Client: The target is peptide deformylase from Elusimicrobium minutum.

Target sequence: MAVRRIVKYGEDILRQKLKPVDFKTLEPQLDAILQDMHDTCMSFQGAGLSANQIGLTHRIAMIFIPEKTPKGEAQKFKRYVVINPVIVSKKGCVTDEEGCLSLPGLWVEIERAESIVVHCLNEKGLPVEIHAKGFLAKALQHEIDHLDGKIFIDHADPKLKPEIKKELKKLSKNWS

Starting nanobody: EVQLVESGGGLVQAGGSLRLSCVASGISSLSIVVAWYRQPPGNERDWVATIIDDVTWYADSVKGRFTVSRDNAKNTLYLQMNSLEPEDTATYYCWDYGNDIWGQGTLVTVSS

Here is the predicted structure of the unmutated complex.
Amino acid sequence: MAVRRIVKYGEDILRQKLKPVDFKTLEPQLDAILQDMHDTCMSFQGAGLSANQIGLTHRIAMIFIPEKTPKGEAQKFKRYVVINPVIVSKKGCVTDEEGCLSLPGLWVEIERAESIVVHCLNEKGLPVEIHAKGFLAKALQHEIDHLDGKIFIDHADPKLKPEIKKELKKLSKNWS
Amino acid sequence: EVQLVESGGGLVQAGGSLRLSCVASGISSLSIVVAWYRQPPGNERDWVATIIDDVTWYADSVKGRFTVSRDNAKNTLYLQMNSLEPEDTATYYCWDYGNDIWGQGTLVTVSS
Repeated sequence: MAVRRIVKYGEDILRQKLKPVDFKTLEPQLDAILQDMHDTCMSFQGAGLSANQIGLTHRIAMIFIPEKTPKGEAQKFKRYVVINPVIVSKKGCVTDEEGCLSLPGLWVEIERAESIVVHCLNEKGLPVEIHAKGFLAKALQHEIDHLDGKIFIDHADPKLKPEIKKELKKLSKNWS
Repeated sequence: EVQLVESGGGLVQAGGSLRLSCVASGISSLSIVVAWYRQPPGNERDWVATIIDDVTWYADSVKGRFTVSRDNAKNTLYLQMNSLEPEDTATYYCWDYGNDIWGQGTLVTVSS
């Protein structure tokens, strides 16, 4: 189990729509895949990670939501693993800043649905219906976009796109 | 080339039943994730039902009345619609999520 390199903006796999996984075929490898995603996301202090951000082509994403933690204890997270996710309902509209491990240093205001319903399988291959609001809804929309070959700046205000391109050119000089 | 073709729509009286079919061609099987959507006249497309492998979900508005199923040997997705209401009037679309393909739709009209 290892920390993997995070794929960066401009690499082809970030634009690939990933195919749904056959859970039975995947299951023998699943623990190793999830451990690598977990270790990588935590090592870079990310709130979420999609499999294609570490060069894998499975429709799997992982999200970490901070829990209330008593003073003096290490921060705890609720982990969500979503396999073959699909958003079936979106309601409302909210704008907030987003960043991405694949575009280090870039923060852009992005409009998302305020609440969503997601259907998926969990890490045990069992069906899950997730009713998400707030940060979980934002994170799910962000990570599911990755699985569809989309990145958060695709949603940016078109008037901002020249400035975003300029900033990305500057930032990418320092990416390793 | 992969295509989805819906059929089985038509005019039906309230309380009646219809069975929609969605046949895929150009592939050996439908994707693991497939769904039905509907678009009422003058409205946005709404989710109706999802099937992931053999597990199903339904919108609250159709739960207990509609049943989604698949026959992998025939490459066909089905939607059995019972106890139809005028509010079920819509064009019904199937969606193969893995191949990102929509059908052309089949119109269902429920008269009172």

Consultant: All the structures and binding effects discussed here are computed, and none is measured.

Client: Numbering sequentially along each chain, what does Trp57→Ala do in the nanobody's CDR2?

Consultant: The starting design has no reliable pose, so Trp57 has no assignable contacts. The candidate is inferior by the score. It also lacks a reliable pose, leaving the result unexplained, and the start remains the parent.

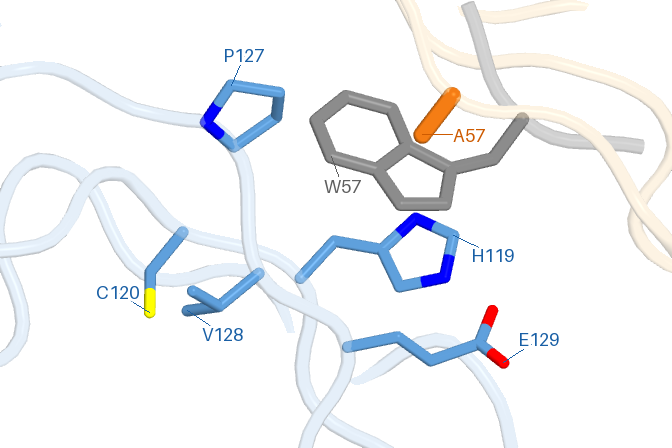
Trp57→Ala near target His119 and Pro127, with the old side chain gray, the new one orange and target residues blue. Each close-up shows one of several predicted models, with close polar atoms joined by dashes; the text follows the consensus of the predictions, so the two can differ.

Client: What about Tyr97→His in CDR3?

Consultant: Tyr97 likewise has no known partners. By the score this swap is inferior, and it is dropped. The binder's placement stays uncertain, so contacts offer no reason.

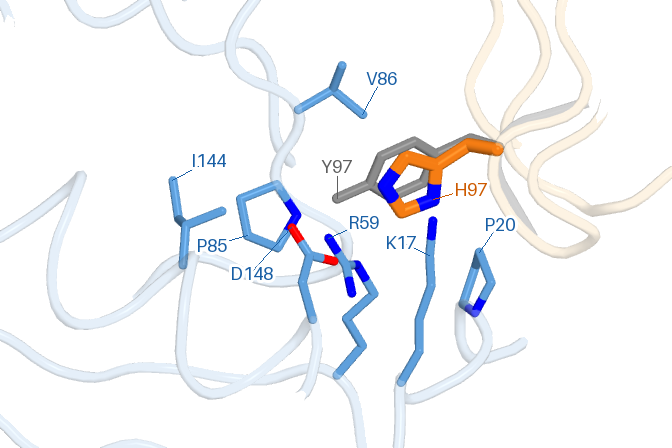
Tyr97→His, with target Lys17, Pro20 and Arg59.

Client: And Tyr97→Asn?

Consultant: Replacing that same tyrosine gives a candidate superior by the score, which becomes the parent. A pose emerges in which Asn97 makes a backbone hydrogen bond with target Lys17, rests against Pro20 and hydrogen-bonds to Arg59. A small amide may fit where the tyrosine and histidine rings do not.

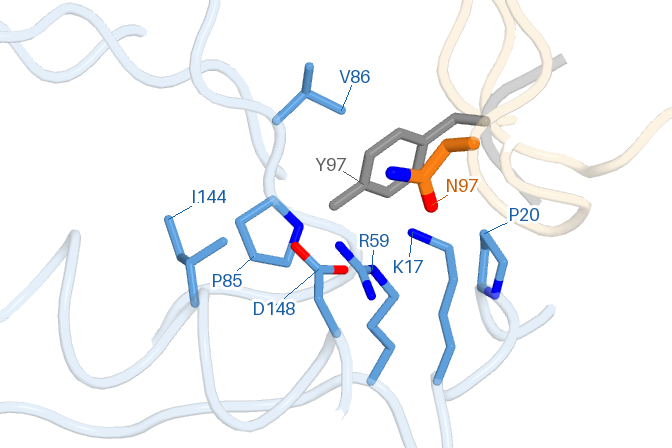
Tyr97→Asn, with target Lys17, Pro20 and Arg59.

Client: How does Ile52→Phe fare in CDR2?

Consultant: Ile52 lies against target His119, Cys120 and Leu121. The candidate is about level by the score, so the parent stays. Phe52 keeps those contacts and adds Asn84, while binder Trp57 reaches target Val128 and binder Asn97 reaches Val86. However, binder Ile32 and Val33 lose contacts along target Pro20 to Asp22. The gains and losses plausibly cancel.

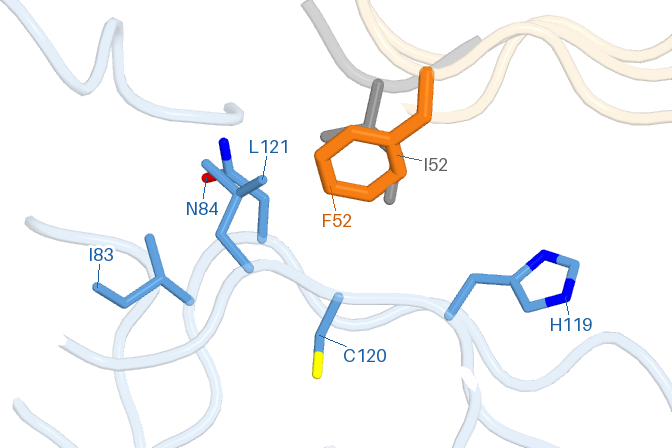
Ile52→Phe, with target Asn84, His119, Cys120 and Leu121.

Client: What happens with Trp57→Phe?

Consultant: In the parent, Trp57 touches target His119 and Pro127. The swap proves superior by the score and is carried forward. Phe57 keeps both partners, and binder Asp53 now meets target Asp22 and hydrogen-bonds to the backbone of Phe23. The smaller ring may let the loop settle more closely while still covering the same patch.

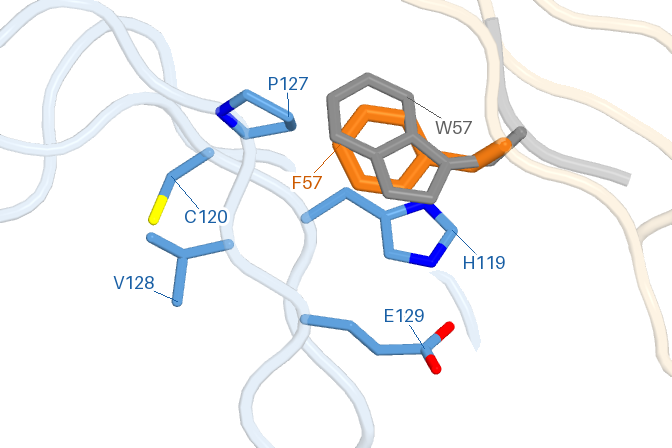
Trp57→Phe, with target His119 and Pro127.

Client: And Gly98→Arg in CDR3?

Consultant: Gly98 only grazes target Lys17, Lys19 and Pro20. This candidate is inferior by the score and is set aside. Arg98 leans on Lys19, but binder Asp100 loses its contact with Lys17. A long, positively charged side chain probably sits poorly beside these lysines, and the loop may also miss glycine's flexibility.

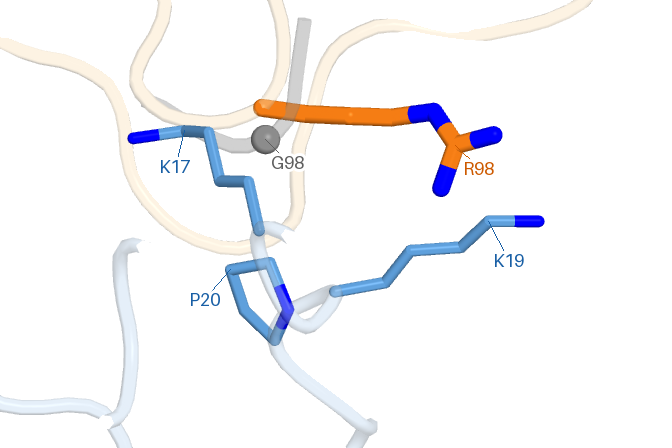
Gly98→Arg, with target Lys17, Lys19 and Pro20.

Client: What does Trp95→Tyr do, also in CDR3?

Consultant: Trp95 sits against target Val86. The score rates the tyrosine version far inferior, so tryptophan stays. The model can no longer place the binder with confidence. Tyrosine's smaller ring may cover the valine less well than the broad indole.

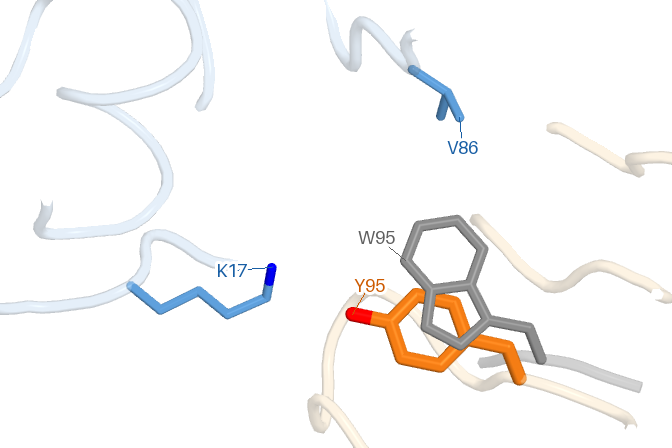
Trp95→Tyr, with target Lys17 and Val86.

Client: And Trp95→Met?

Consultant: This replaces the same indole at target Val86. It too is far inferior by the score, and the parent stands. Again no dependable pose forms. Methionine is nonpolar but flexible, which suggests that this position needs size and shape as well as hydrophobicity.

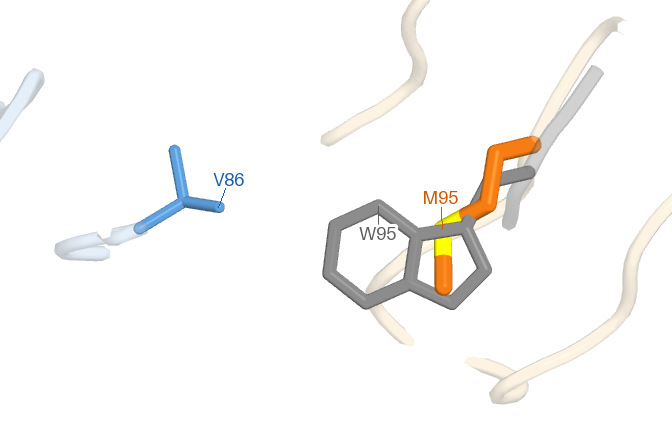
Trp95→Met, with target Val86.

Client: What about Ile52→Tyr?

Consultant: Ile52 still contacts target His119, Cys120 and Leu121. By the score the candidate is far superior, and it becomes the parent. Tyr52 keeps those partners, adds Pro127 and hydrogen-bonds to the backbone of Asn84.

The pose also shifts. Binder Tyr37, in the framework, hydrogen-bonds to the backbone of target Val88, and binder Thr50 both touches and hydrogen-bonds to His119. Binder Ile32 leaves target Pro20, Val21 and Asp22. The tyrosine seems to anchor the nanobody on the target's strands, its ring supplying packing and its hydroxyl a directional bond.

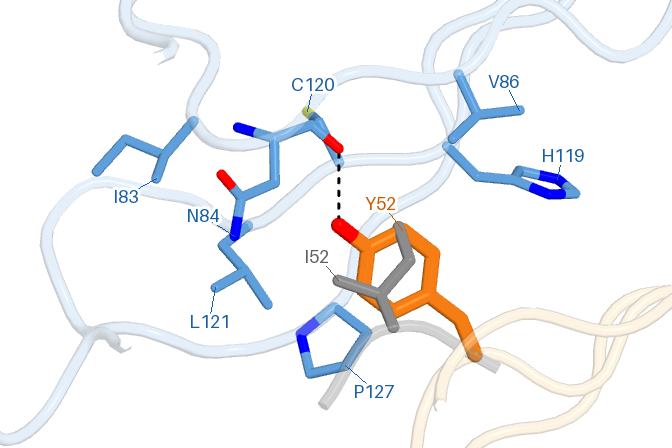
Ile52→Tyr, with target Asn84, His119, Cys120, Leu121 and Pro127.

Client: How does Tyr52→Ser compare?

Consultant: Tyr52 bonds to the target's Asn84 backbone and covers His119, Cys120, Leu121 and Pro127. Serine comes out far inferior by the score and is not kept. The pose becomes unreliable. Serine has a hydroxyl, but it is probably too short to reach that backbone and offers little packing surface.

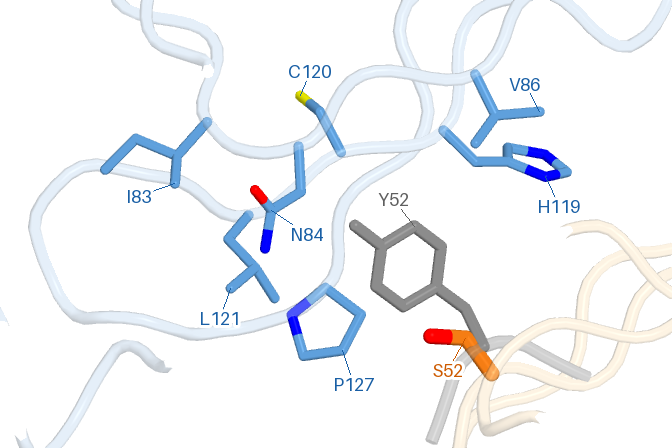
Tyr52→Ser laid onto the parent's pose, with target Asn84, His119 and Leu121.

Client: And Tyr52→Leu?

Consultant: The swap replaces that same ring and its bond to target Asn84. The result is far inferior by the score, so Tyr52 remains. Leu52 touches only target His119, Cys120 and Leu121, and the pose moves. Binder Ile32 and Val33 return to the region around target Pro20, while binder Tyr37 and Thr50 lose their hydrogen bonds. Nonpolar packing alone apparently cannot hold the parent's arrangement.

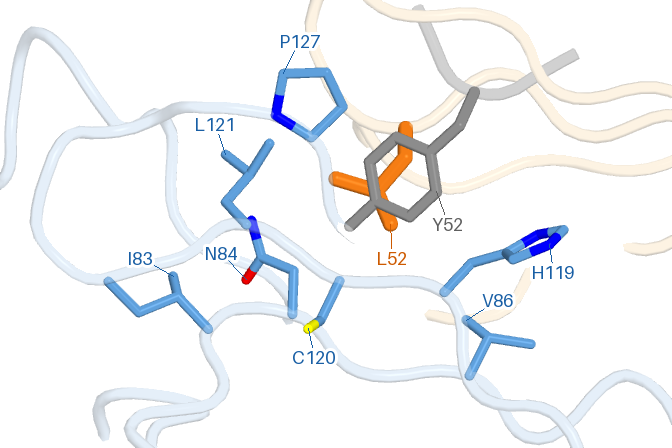
Tyr52→Leu, with target Asn84, His119, Cys120 and Leu121.

Client: What comes of Phe57→Tyr?

Consultant: Phe57 now lies across target His119, Pro127, Val128 and Glu129. Adding the hydroxyl makes the candidate far inferior by the score, and it is dropped. No trustworthy pose remains. The hydroxyl may crowd the site or be buried without a partner, though there are no contacts to confirm either.

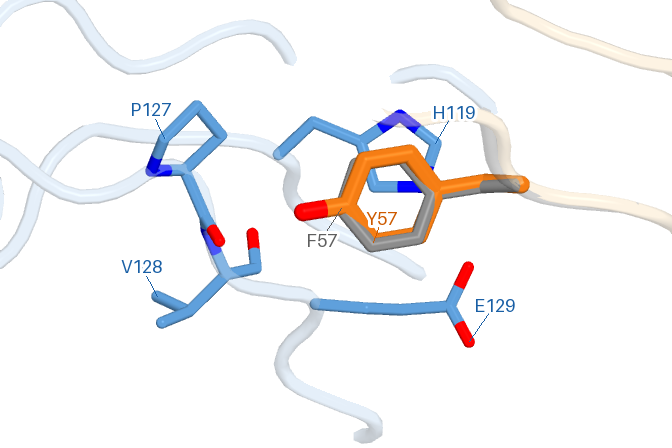
Phe57→Tyr laid onto the parent's pose, with target His119, Pro127, Val128 and Glu129.

Client: And Tyr52→Phe?

Consultant: This removes only the hydroxyl from the residue that bonds to the target's Asn84 backbone. By the score the candidate is far inferior, and the parent is unchanged. Phe52 touches target Asn84, His119, Cys120 and Leu121, but the hydrogen bond and the Pro127 contact are gone. Since phenylalanine is earlier only level with isoleucine, the hydroxyl probably accounts for much of tyrosine's advantage.

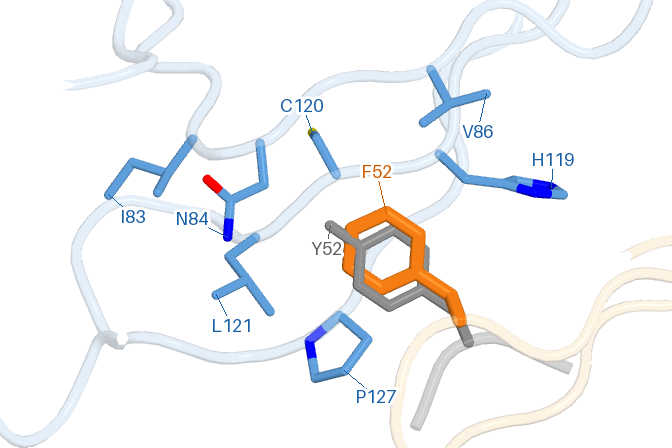
Tyr52→Phe, with target Asn84, His119, Leu121 and Pro127.

Client: What about Trp95→Leu?

Consultant: Trp95 still rests on target Val86 in this parent. Leucine is far inferior by the score and is not adopted. Leu95 makes no consistent contact with the target. Like tyrosine and methionine, it is smaller than tryptophan and may fall short of the valine.

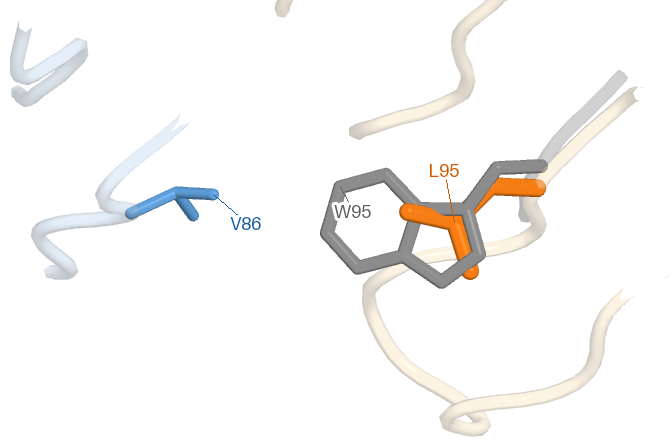
Trp95→Leu, with target Val86.

Client: And Phe57→Leu?

Consultant: Phe57 covers target His119 and the stretch from Pro127 to Glu129. The score marks this candidate as far inferior, so phenylalanine stays. The binder's position is again uncertain. A branched side chain probably cannot cover this surface as a flat ring does.

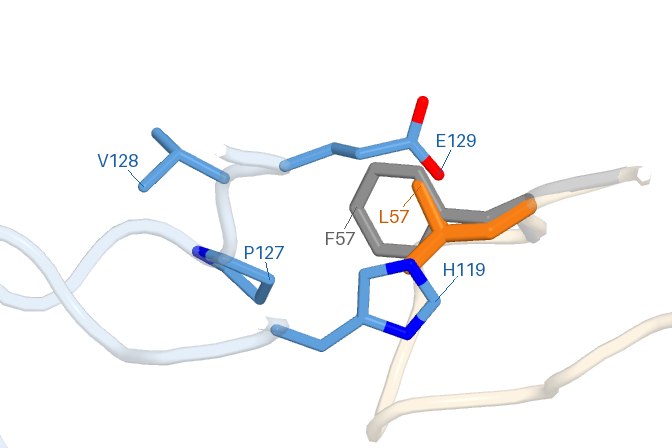
Phe57→Leu laid onto the parent's pose, with target His119, Pro127, Val128 and Glu129.

Client: Which design is best overall?

Consultant: The one combining Tyr97→Asn, Trp57→Phe and Ile52→Tyr. It is far superior to the start by the score, and its predicted interface is confident, though whether it really binds is unknown.

Its sequence: EVQLVESGGGLVQAGGSLRLSCVASGISSLSIVVAWYRQPPGNERDWVATIYDDVTFYADSVKGRFTVSRDNAKNTLYLQMNSLEPEDTATYYCWDNGNDIWGQGTLVTVSS

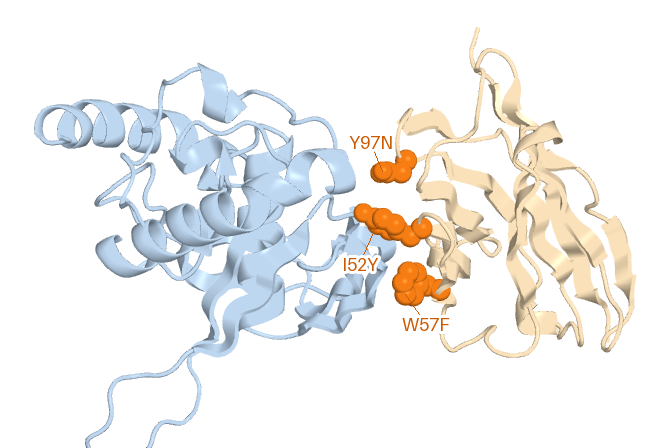
The final complex, with the target pale blue, the binder pale orange and the side chains that differ from the start as orange spheres.

Client: What does this target want from a binder?

Consultant: The predictions favor covering the strands around target Val86, Val88, His119 and Pro127 with aromatic side chains, backed by hydrogen bonds to the target's backbone.

In CDR2, they favor tyrosine at 52, whose ring packs while its hydroxyl reaches target Asn84, and phenylalanine at 57, across target His119 and Pro127 to Glu129. Binder Thr50 bonds to target His119, and binder Val55 touches Pro127. From the framework, Tyr37 bonds to the target's Val88 backbone, and Trp47 lies against Val88 and His119. Those four supporting residues are never varied, so their preferences are untested.

In CDR3, the predictions favor the large indole of Trp95 and the small amide of Asn97, both of which end up against target Val86.

They argue against shrinking Trp95, putting tyrosine or histidine at 97, or placing arginine at 98. Position 52 should lose neither its ring nor its hydroxyl, while position 57 should avoid a hydroxyl, a bulkier ring or an aliphatic side chain.